# Antibody design against a stress-response A/B barrel protein

Target, a stress-response A/B barrel domain-containing protein from Hyphomicrobiales: MQHMAVFNLRYAPESSEEASFIKTIEYLGTLQGVKNYKVWRQTGAQADFAFAISMEFETVADFRSYMLNEDHLNFAYDKWYPHIRNSMDINLEEMTDKEVGRP

Starting Fv, numbered sequentially along each chain: VH: EVQLLESGGGLVQPGGSLRLSCAASGFSISRYTMAWVRQAPGKGLEWVSRINKNSNDIHYADSVKGRFTISRDNSKNTLYLQMNSLRAEDTAVYYCAGKRWIAVLIGGEWVIKLAEHWGQGTLVTVSS VL: DIQMTQSPSSLSASVGDRVTITCRASQSIDDFLAWYQQKPGKAPKLLIYKASTLQTGVPSRFSGSGSGTEFSLTISGLQPDDFATYYCQQVLSDPYTFGQGTKVEIK

Predicted structure:
């Protein structure tokens, strides 16, 4: 499954605080169960969120374990929420070939 | 029994130094964000400093920045505050505290809770 | 730094009363607000975190509300054990500043 968080920061665009935060969230990619961790910049002109992170988990149970993991929880309260102006979680599973009509 | 116990307080002249210790028992500080909070006699609480579990995220109040150093030794289950260049306004009871966010299974549902512990405080008096 | 202002500085109330203490932040802190109780000669005790979540073991007569810049702690049915000083603290941004405190005295 795919987990994404799209977000805006409390800082001015291209500020040193922005750059520092983007470096700080690399930590999330080191947490247990996280695969294919990426940090994204929004390039769309009419989008509500300037950044995203994405990661993959082999199972929904692995994602639940990540969300409840102590290292993730304490990072979230100490390093994530204080810097985020607003955000949205996006949790996706790939539709099967049958569901999308593939042979 | 969970306990935090501060020590090292006392009377010191302005410009002097003290080192406070906070020893934990009944739990390990290794997973906790630790902090010092002080209270001048008859006054309110003032946050002083915090340190994360790995000692790589450390913050100070402006009033103590450059003079105080927070540190921890997880193998000794102890938090420290080195106080240098002490001033009369540093006179206070110094409290040690720790916090940790945990997930707990209650009634078949995961609940996020805050574990928090406080010591009883140690008095520092800075007087000529 | 984020300034935290409590109101009132002190109050007197009778057992059974409903009392409300307010806390205002100089800028938005979302719900990153804690309430503490402190009795003379004792360490602070956490009552409420995340503005409205009751800490384990705290009586249900305590409640917290608010978000952004305006917050309140309410004690419904004041008990003799509630005679104390109460502090709010913001925990969004370092330094994690406290309000000046509100002393609750029982008539």
């Amino acid at each position: 499954m795919q987990h994404m968080a799209v977000f805006n920061l409390r800082y001015a665009p291209e500020s040193s605080e922005e750059a520092s935060f983007i470096k700080t969230i690399e930590y999330l990619g080191t947490l247990q169960g996280v695969k294919n961790y990426k940090v994204w910049r929004q390039t769309g002109a009419q989008a509500d969120f300037a950044f995203a992170i994405s990661m993959e988990f082999e199972t929904v149970a692995d994602f639940r374990s990540y969300m409840l993991n102590e290292d993730h929880l304490n990072f979230a309260y100490d390093k994530w929420y204080p810097h985020i102006r607003n955000s949205m979680d996006i949790n996706l599973e790939e539709m099967t070939d049958k569901e999308v009509g593939r042979p | 029994e969970v306990q935090l116990l501060e020590s090292g307080g006392g009377l010191v002249q302005p410009g002097g130094s003290l080192r406070l210790s906070c020893a934990a028992s009944g739990f390990s500080i290794s997973r906790y964000t630790m902090a010092w909070v002080r209270q001048a006699p008859g006054k309110g609480l003032e946050w002083v400093s915090r340190i994360n579990k790995n000692s790589n995220d450390i913050h100070y109040a402006d009033s103590v920045k450059g003079r105080f150093t927070i540190s921890r030794d997880n193998s000794k289950n102890t938090l420290y505050l080195q106080m240098n260049s002490l001033r009369a306004e540093d006179t206070a009871v110094y409290y040690c505290a720790g916090k940790r966010w945990i997930a707990v299974l209650i009634g078949g549902e995961w609940v996020i809770k805050l574990a928090e512990h406080w010591g009883q405080g140690t008095l520092v008096t800075v007087s000529s | 730094d984020i300034q935290m202002t409590q109101s009132p500085s002190s109050l007197s109330a009778s057992v059974g009363d409903r009392v409300t203490i307010t806390c205002r932040a100089s800028q938005s802190i979302d719900d990153f607000l804690a309430w503490y109780q402190q009795k003379p000669g004792k360490a602070p005790k956490l009552l409420i975190y995340k503005a409205s979540t009751l800490q384990t073991g705290v009586p249900s007569r305590f409640s917290g509300s608010g978000s952004g810049t305006e917050f309140s702690l309410t004690i419904s049915g004041l008990q003799p054990d509630d005679f104390a000083t109460y502090y709010c603290q913001q925990v969004l941004s370092d330094p994690y500043t406290f309000g000046q405190g509100t002393k609750v005295e029982i008539k």

All structures and outcomes here are computed predictions, with no binding measured.

## Heavy CDR2 and the CDR3 loops

What happens with heavy N52D in CDR2 and heavy I112V in CDR3?

Prediction: the modelled interface improves, and this mutant becomes the running best. Heavy N52 had no stable contact, whereas aspartate forms a salt bridge with target K79. The smaller valine still meets target L73 and Y77, and heavy W101 gains a hydrogen bond to target D78. Either replacement could be responsible.

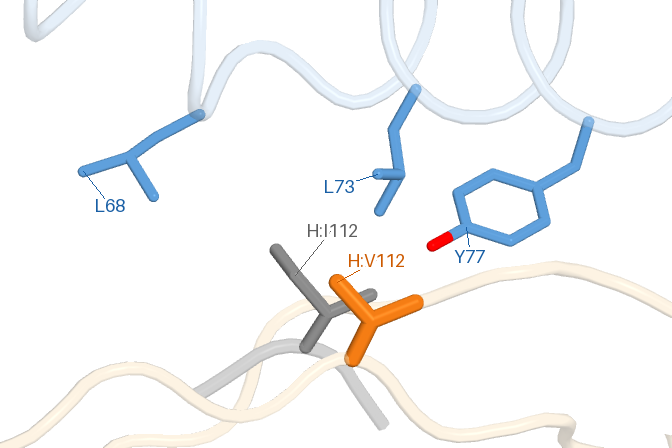
Heavy I112V near target L68, L73 and Y77, with the old side chain gray, the new orange and target residues blue. Here and below, any dashes link polar atoms that lie close in one sampled model; only those that persist from model to model count as bonds in the text.

How do heavy K99R and light L92I, both in CDR3 loops, compare?

Prediction: the mutant performs about equally in silico, so the running best stands. Arginine preserves the salt bridge to target D78, and isoleucine still rests against target P82.

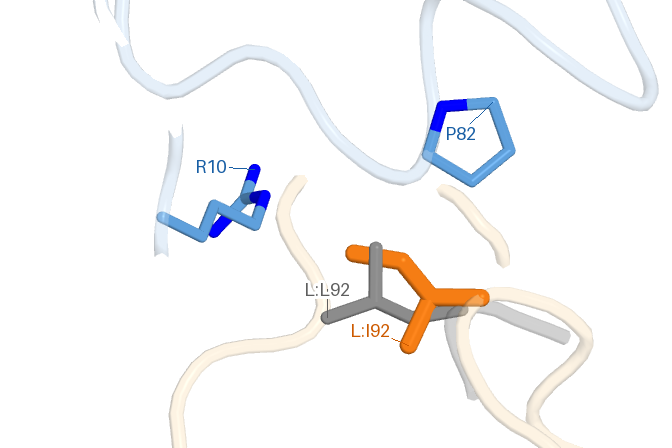
Light L92I near target R10 and P82.

What about heavy V112I with light D30T in CDR1?

Prediction: this is a poorer predicted binder and is dropped. Neutral threonine only grazes target R10, where aspartate formed a salt bridge. Isoleucine keeps target L73 but loses Y77, and heavy W101 loses its bond to target D78.

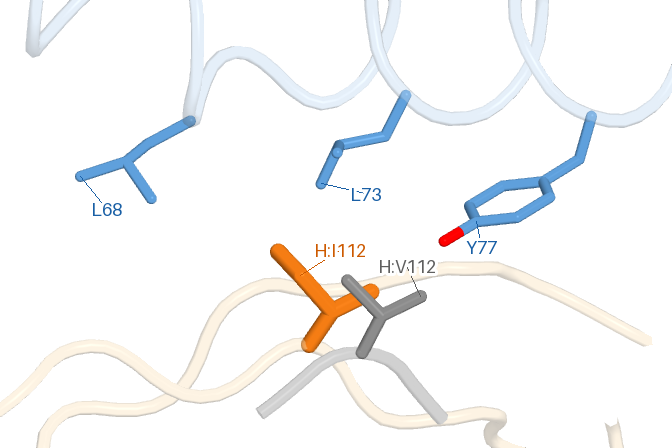
Heavy V112I near target L68, L73 and Y77.

What follows from heavy D57Q in CDR2 and light L92V?

Prediction: the modelled interface deteriorates sharply, leaving the running best unchanged. Glutamine offers target K79 a hydrogen bond in place of a salt bridge, while valine keeps target P82. The missing charge is a plausible cause.

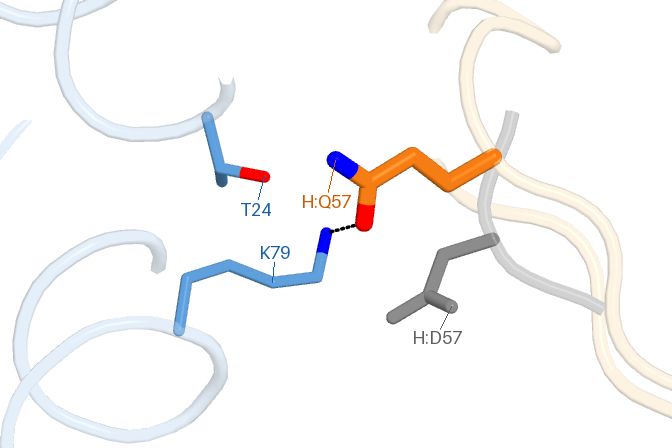
Heavy D57Q near target T24 and K79.

## Heavy CDR3 and its surroundings

What do heavy K113R and A115V, late in CDR3, do?

Prediction: the mutant outperforms the running best in silico and replaces it. Neither position holds a steady target contact before or after, and heavy W101 and V112 lose touch with target L73. The contacts do not explain the gain.

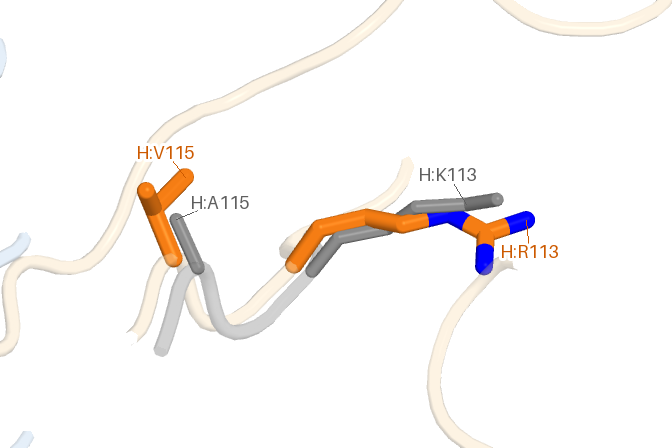
Heavy K113R and A115V, with no target residue close enough to draw.

How does heavy V112F fare with light D30I?

Prediction: modelled affinity is much lower, and both are discarded. Bulky phenylalanine meets target L73 instead of Y77, and heavy W101 again loses its bond to target D78. Isoleucine lies against target R10 but cannot pair with its charge.

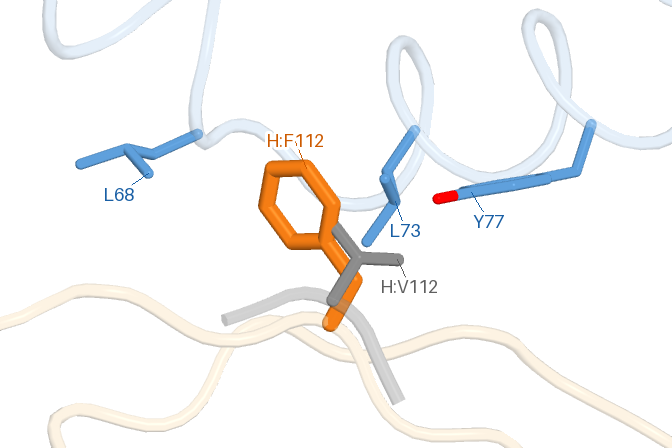
Heavy V112F near target L68, L73 and Y77.

What comes of heavy S55G in CDR2 and heavy R100L in CDR3?

Prediction: computed affinity increases, and both are carried forward. Leucine gives up arginine's salt bridge to target E70 yet still packs against it, so that bridge seems dispensable. Position 55 has no lasting contact either way, though glycine may let the loop turn more easily.

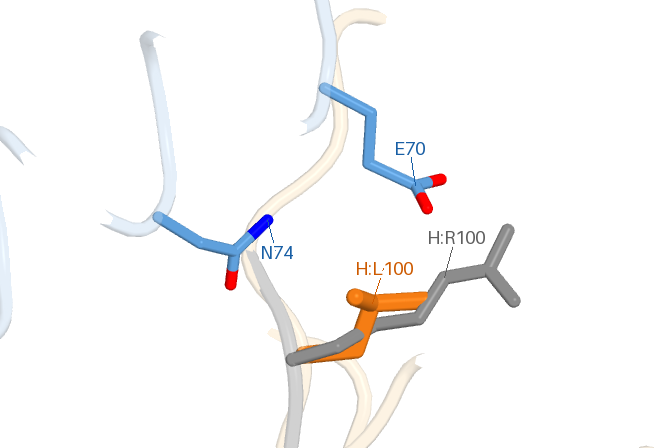
Heavy R100L near target E70 and N74.

What if heavy CDR3 takes L100V and A103R?

Prediction: the mutant underperforms in silico and is set aside. Alanine touched target L68; arginine adds L73 and hydrogen bonds to the target backbone at M67 and L68. The shorter valine loses target E70 and only brushes N74, which may outweigh those additions.

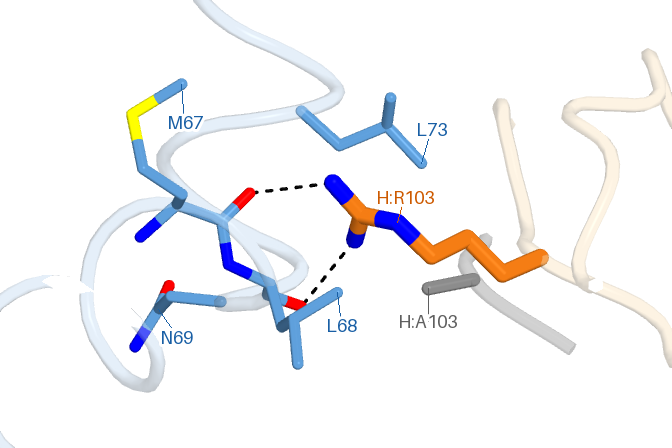
Heavy A103R near target M67, L68 and L73.

## The aromatic contacts and light CDR1

How does heavy A103V do with light F32L in CDR1?

Prediction: this is a far poorer predicted binder, so the running best stays. Valine touches target L68 as alanine did. Leucine trades target Y81 and P82 for Y77, perhaps because it lacks the flat face that suits those two rings.

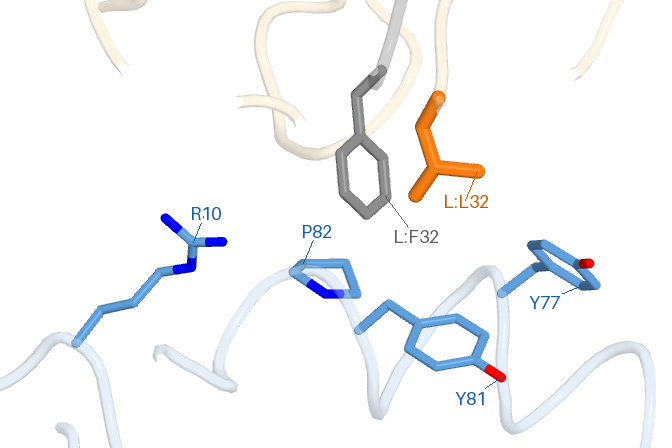
Light F32L near target Y77, Y81 and P82.

What results from heavy W101L in CDR3 with light L92F?

Prediction: computed affinity decreases steeply, and neither is kept. Leucine retains target L73, Y77 and the backbone hydrogen bond to target N74. Without tryptophan's broad ring and its NH, it loses the packing against N74 and the bond to target D78. Phenylalanine keeps target R10 but loses P82.

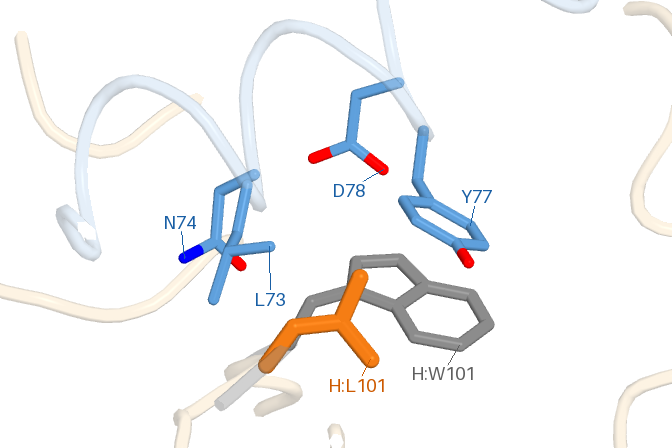
Heavy W101L near target L73, N74, Y77 and D78.

And heavy D57L with light F32I?

Prediction: the mutant underperforms badly in silico and is dropped. Its placement on the target is too uncertain to read contacts from. It removes both an acid that paired with target K79 and a ring that lay against target Y81 and P82.

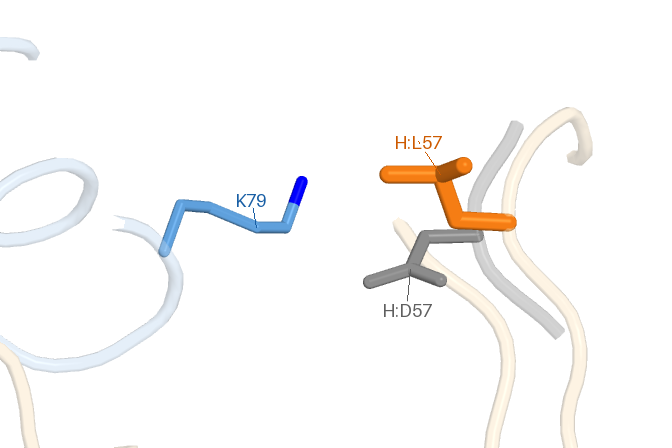
Heavy D57L near target K79, overlaid on the earlier design's pose.

What is the effect of heavy V112M and light F32Y?

Prediction: modelled affinity is lower, and the running best holds. Flexible methionine reaches target L73 as well as Y77. Tyrosine keeps target P82 and hydrogen bonds to the backbone of target Y77, but loses Y81, possibly a poor exchange.

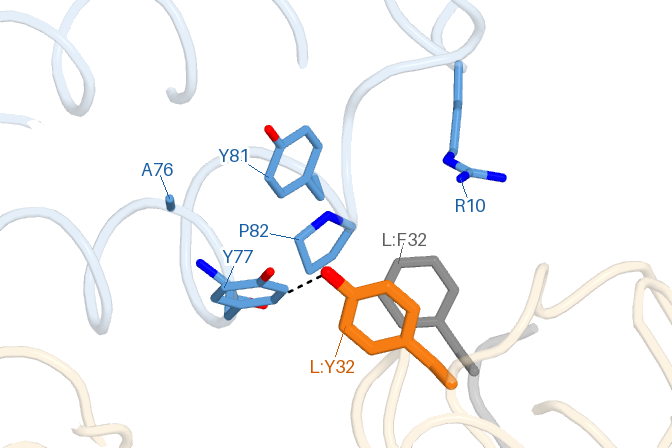
Light F32Y near target Y77, Y81 and P82.

How does heavy A103V fare beside light D30E?

Prediction: the modelled interface deteriorates greatly, and the pair is discarded. Glutamate preserves the salt bridge to target R10 and valine still meets target L68, so the contacts leave this unexplained. The longer acid or the branched valine may fit poorly.

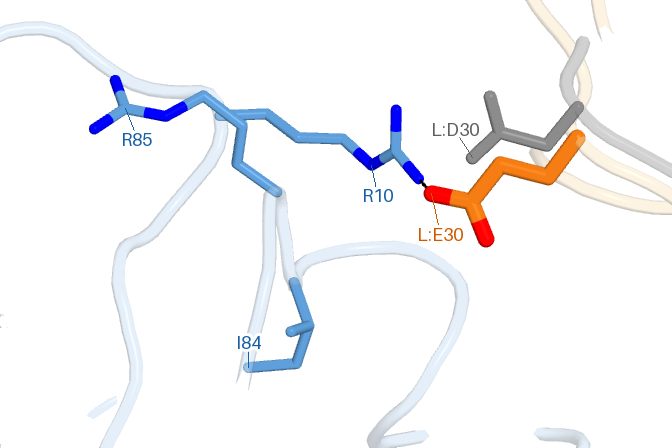
Light D30E near target R10, I84 and R85.

What about heavy W110Y in CDR3 with light D30Q?

Prediction: computed affinity is far lower, so neither is adopted. No reliable binding arrangement emerges. The replacements shrink the ring that covered target L68 and neutralize the partner of target R10, and either could matter.

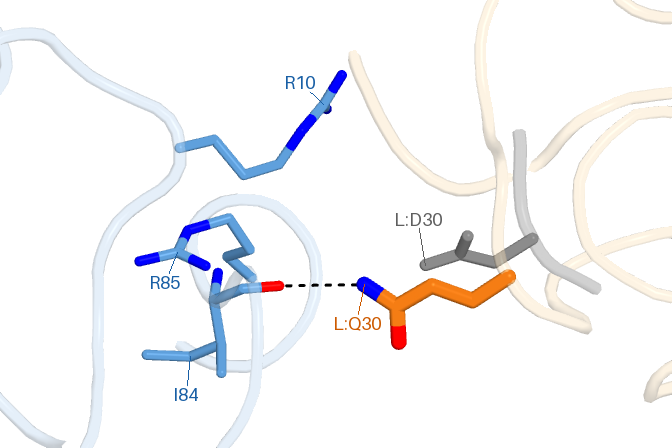
Light D30Q near target R10, I84 and R85.

What happens with heavy R31Y and light F32W, both in CDR1 loops?

Prediction: this mutant is a poorer predicted binder and is left behind. Tryptophan adds target Y77 to Y81 and P82. Tyrosine, however, makes no stable contact where arginine had a salt bridge to target E70, and heavy L100 also loses E70.

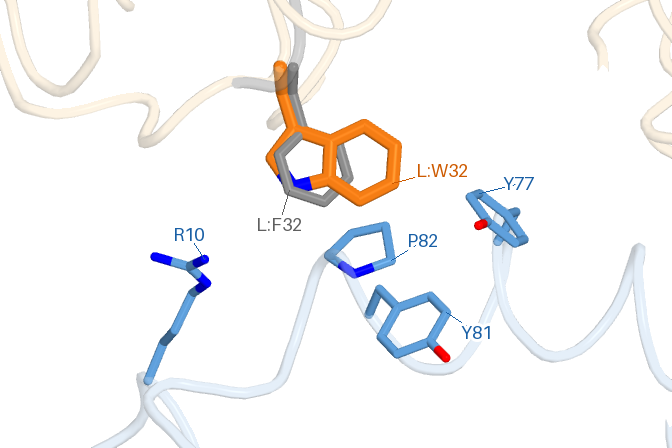
Light F32W near target Y77, Y81 and P82.

## Heavy CDR2 and the start of heavy CDR3

How do heavy D52Y and A103L compare?

Prediction: modelled affinity is essentially unchanged, and the running best remains. Tyrosine swaps the salt bridge to target K79 for packing against target D78 and K79, while leucine extends from target L68 to L73. The added packing may offset the lost charge.

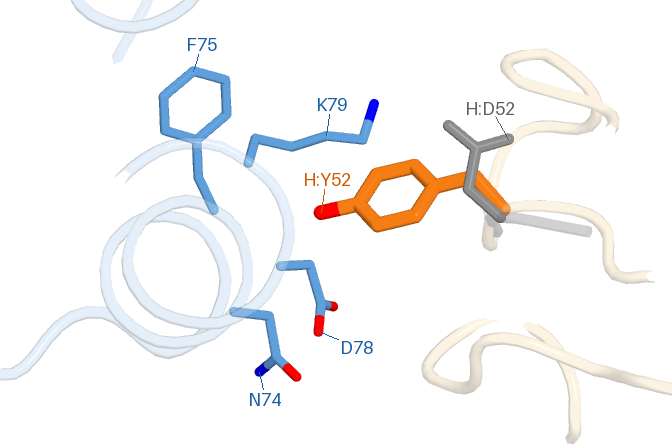
Heavy D52Y near target D78 and K79.

What do heavy N54F in CDR2 and heavy I106V in CDR3 bring?

Prediction: the mutant is a better predicted binder and becomes the running best. Asparagine had no steady partner, but phenylalanine packs against target Y27. Position 106 lacks a stable contact in both forms, making the aromatic pairing the likelier explanation.

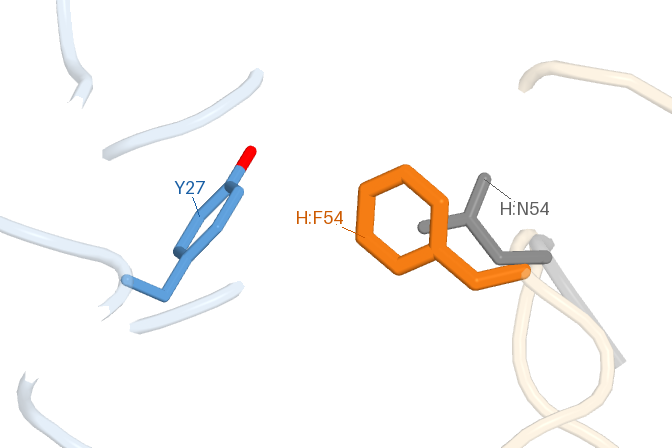
Heavy N54F near target Y27.

What if heavy CDR3 takes L100V and I102L?

Prediction: computed affinity decreases, and the running best is retained. Valine keeps target E70 this time, and leucine packs against E70 where isoleucine only grazed it and L73. These contacts do not explain the decline, although both mutants with heavy V100 underperform.

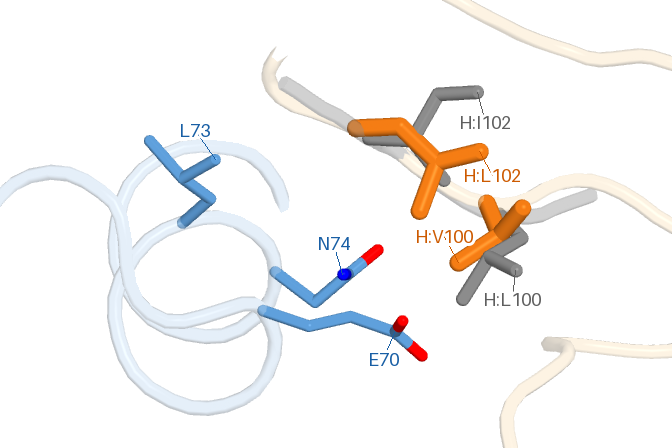
Heavy L100V and I102L near target E70, L73 and N74.

## The whole interface

The overall best carries heavy N52D, N54F, S55G, R100L, I106V, I112V, K113R and A115V. It is a far better predicted binder than the start, with a confidently modelled interface.

Final Fv: VH: EVQLLESGGGLVQPGGSLRLSCAASGFSISRYTMAWVRQAPGKGLEWVSRIDKFGNDIHYADSVKGRFTISRDNSKNTLYLQMNSLRAEDTAVYYCAGKLWIAVLVGGEWVVRLVEHWGQGTLVTVSS VL: DIQMTQSPSSLSASVGDRVTITCRASQSIDDFLAWYQQKPGKAPKLLIYKASTLQTGVPSRFSGSGSGTEFSLTISGLQPDDFATYYCQQVLSDPYTFGQGTKVEIK

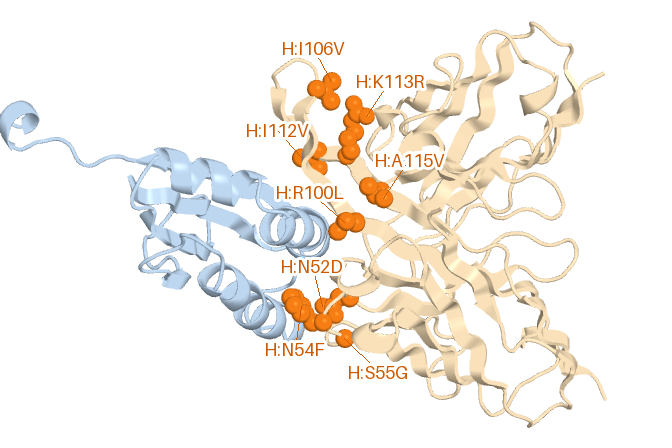
The final complex, target pale blue and binder pale orange, with side chains that differ from the start as orange spheres.

Because replacements come in pairs, preferences at single positions are inferences. The predictions favor complementary charges: heavy R31, K53 and K99 facing target E70, D71 and D78, heavy D57 facing target K79, and light D30 facing target R10. Arginine appears acceptable at heavy 99, and heavy D52 adds a bridge to K79 that seems replaceable by packing.

They also favor aromatic contacts: heavy W101 against target N74 and Y77 with a hydrogen bond to D78, heavy W110 on target L68, heavy F54 on target Y27, and light F32 on target Y81 and P82. Aliphatic side chains complete the fit, with heavy L100 at target E70, heavy V112 at target Y77, and light L92 at target R10 and P82.

The predictions argue against neutralizing heavy D57, replacing light D30 or F32 even conservatively, shrinking either contact tryptophan, enlarging heavy V112, or placing valine at heavy 100 or 103.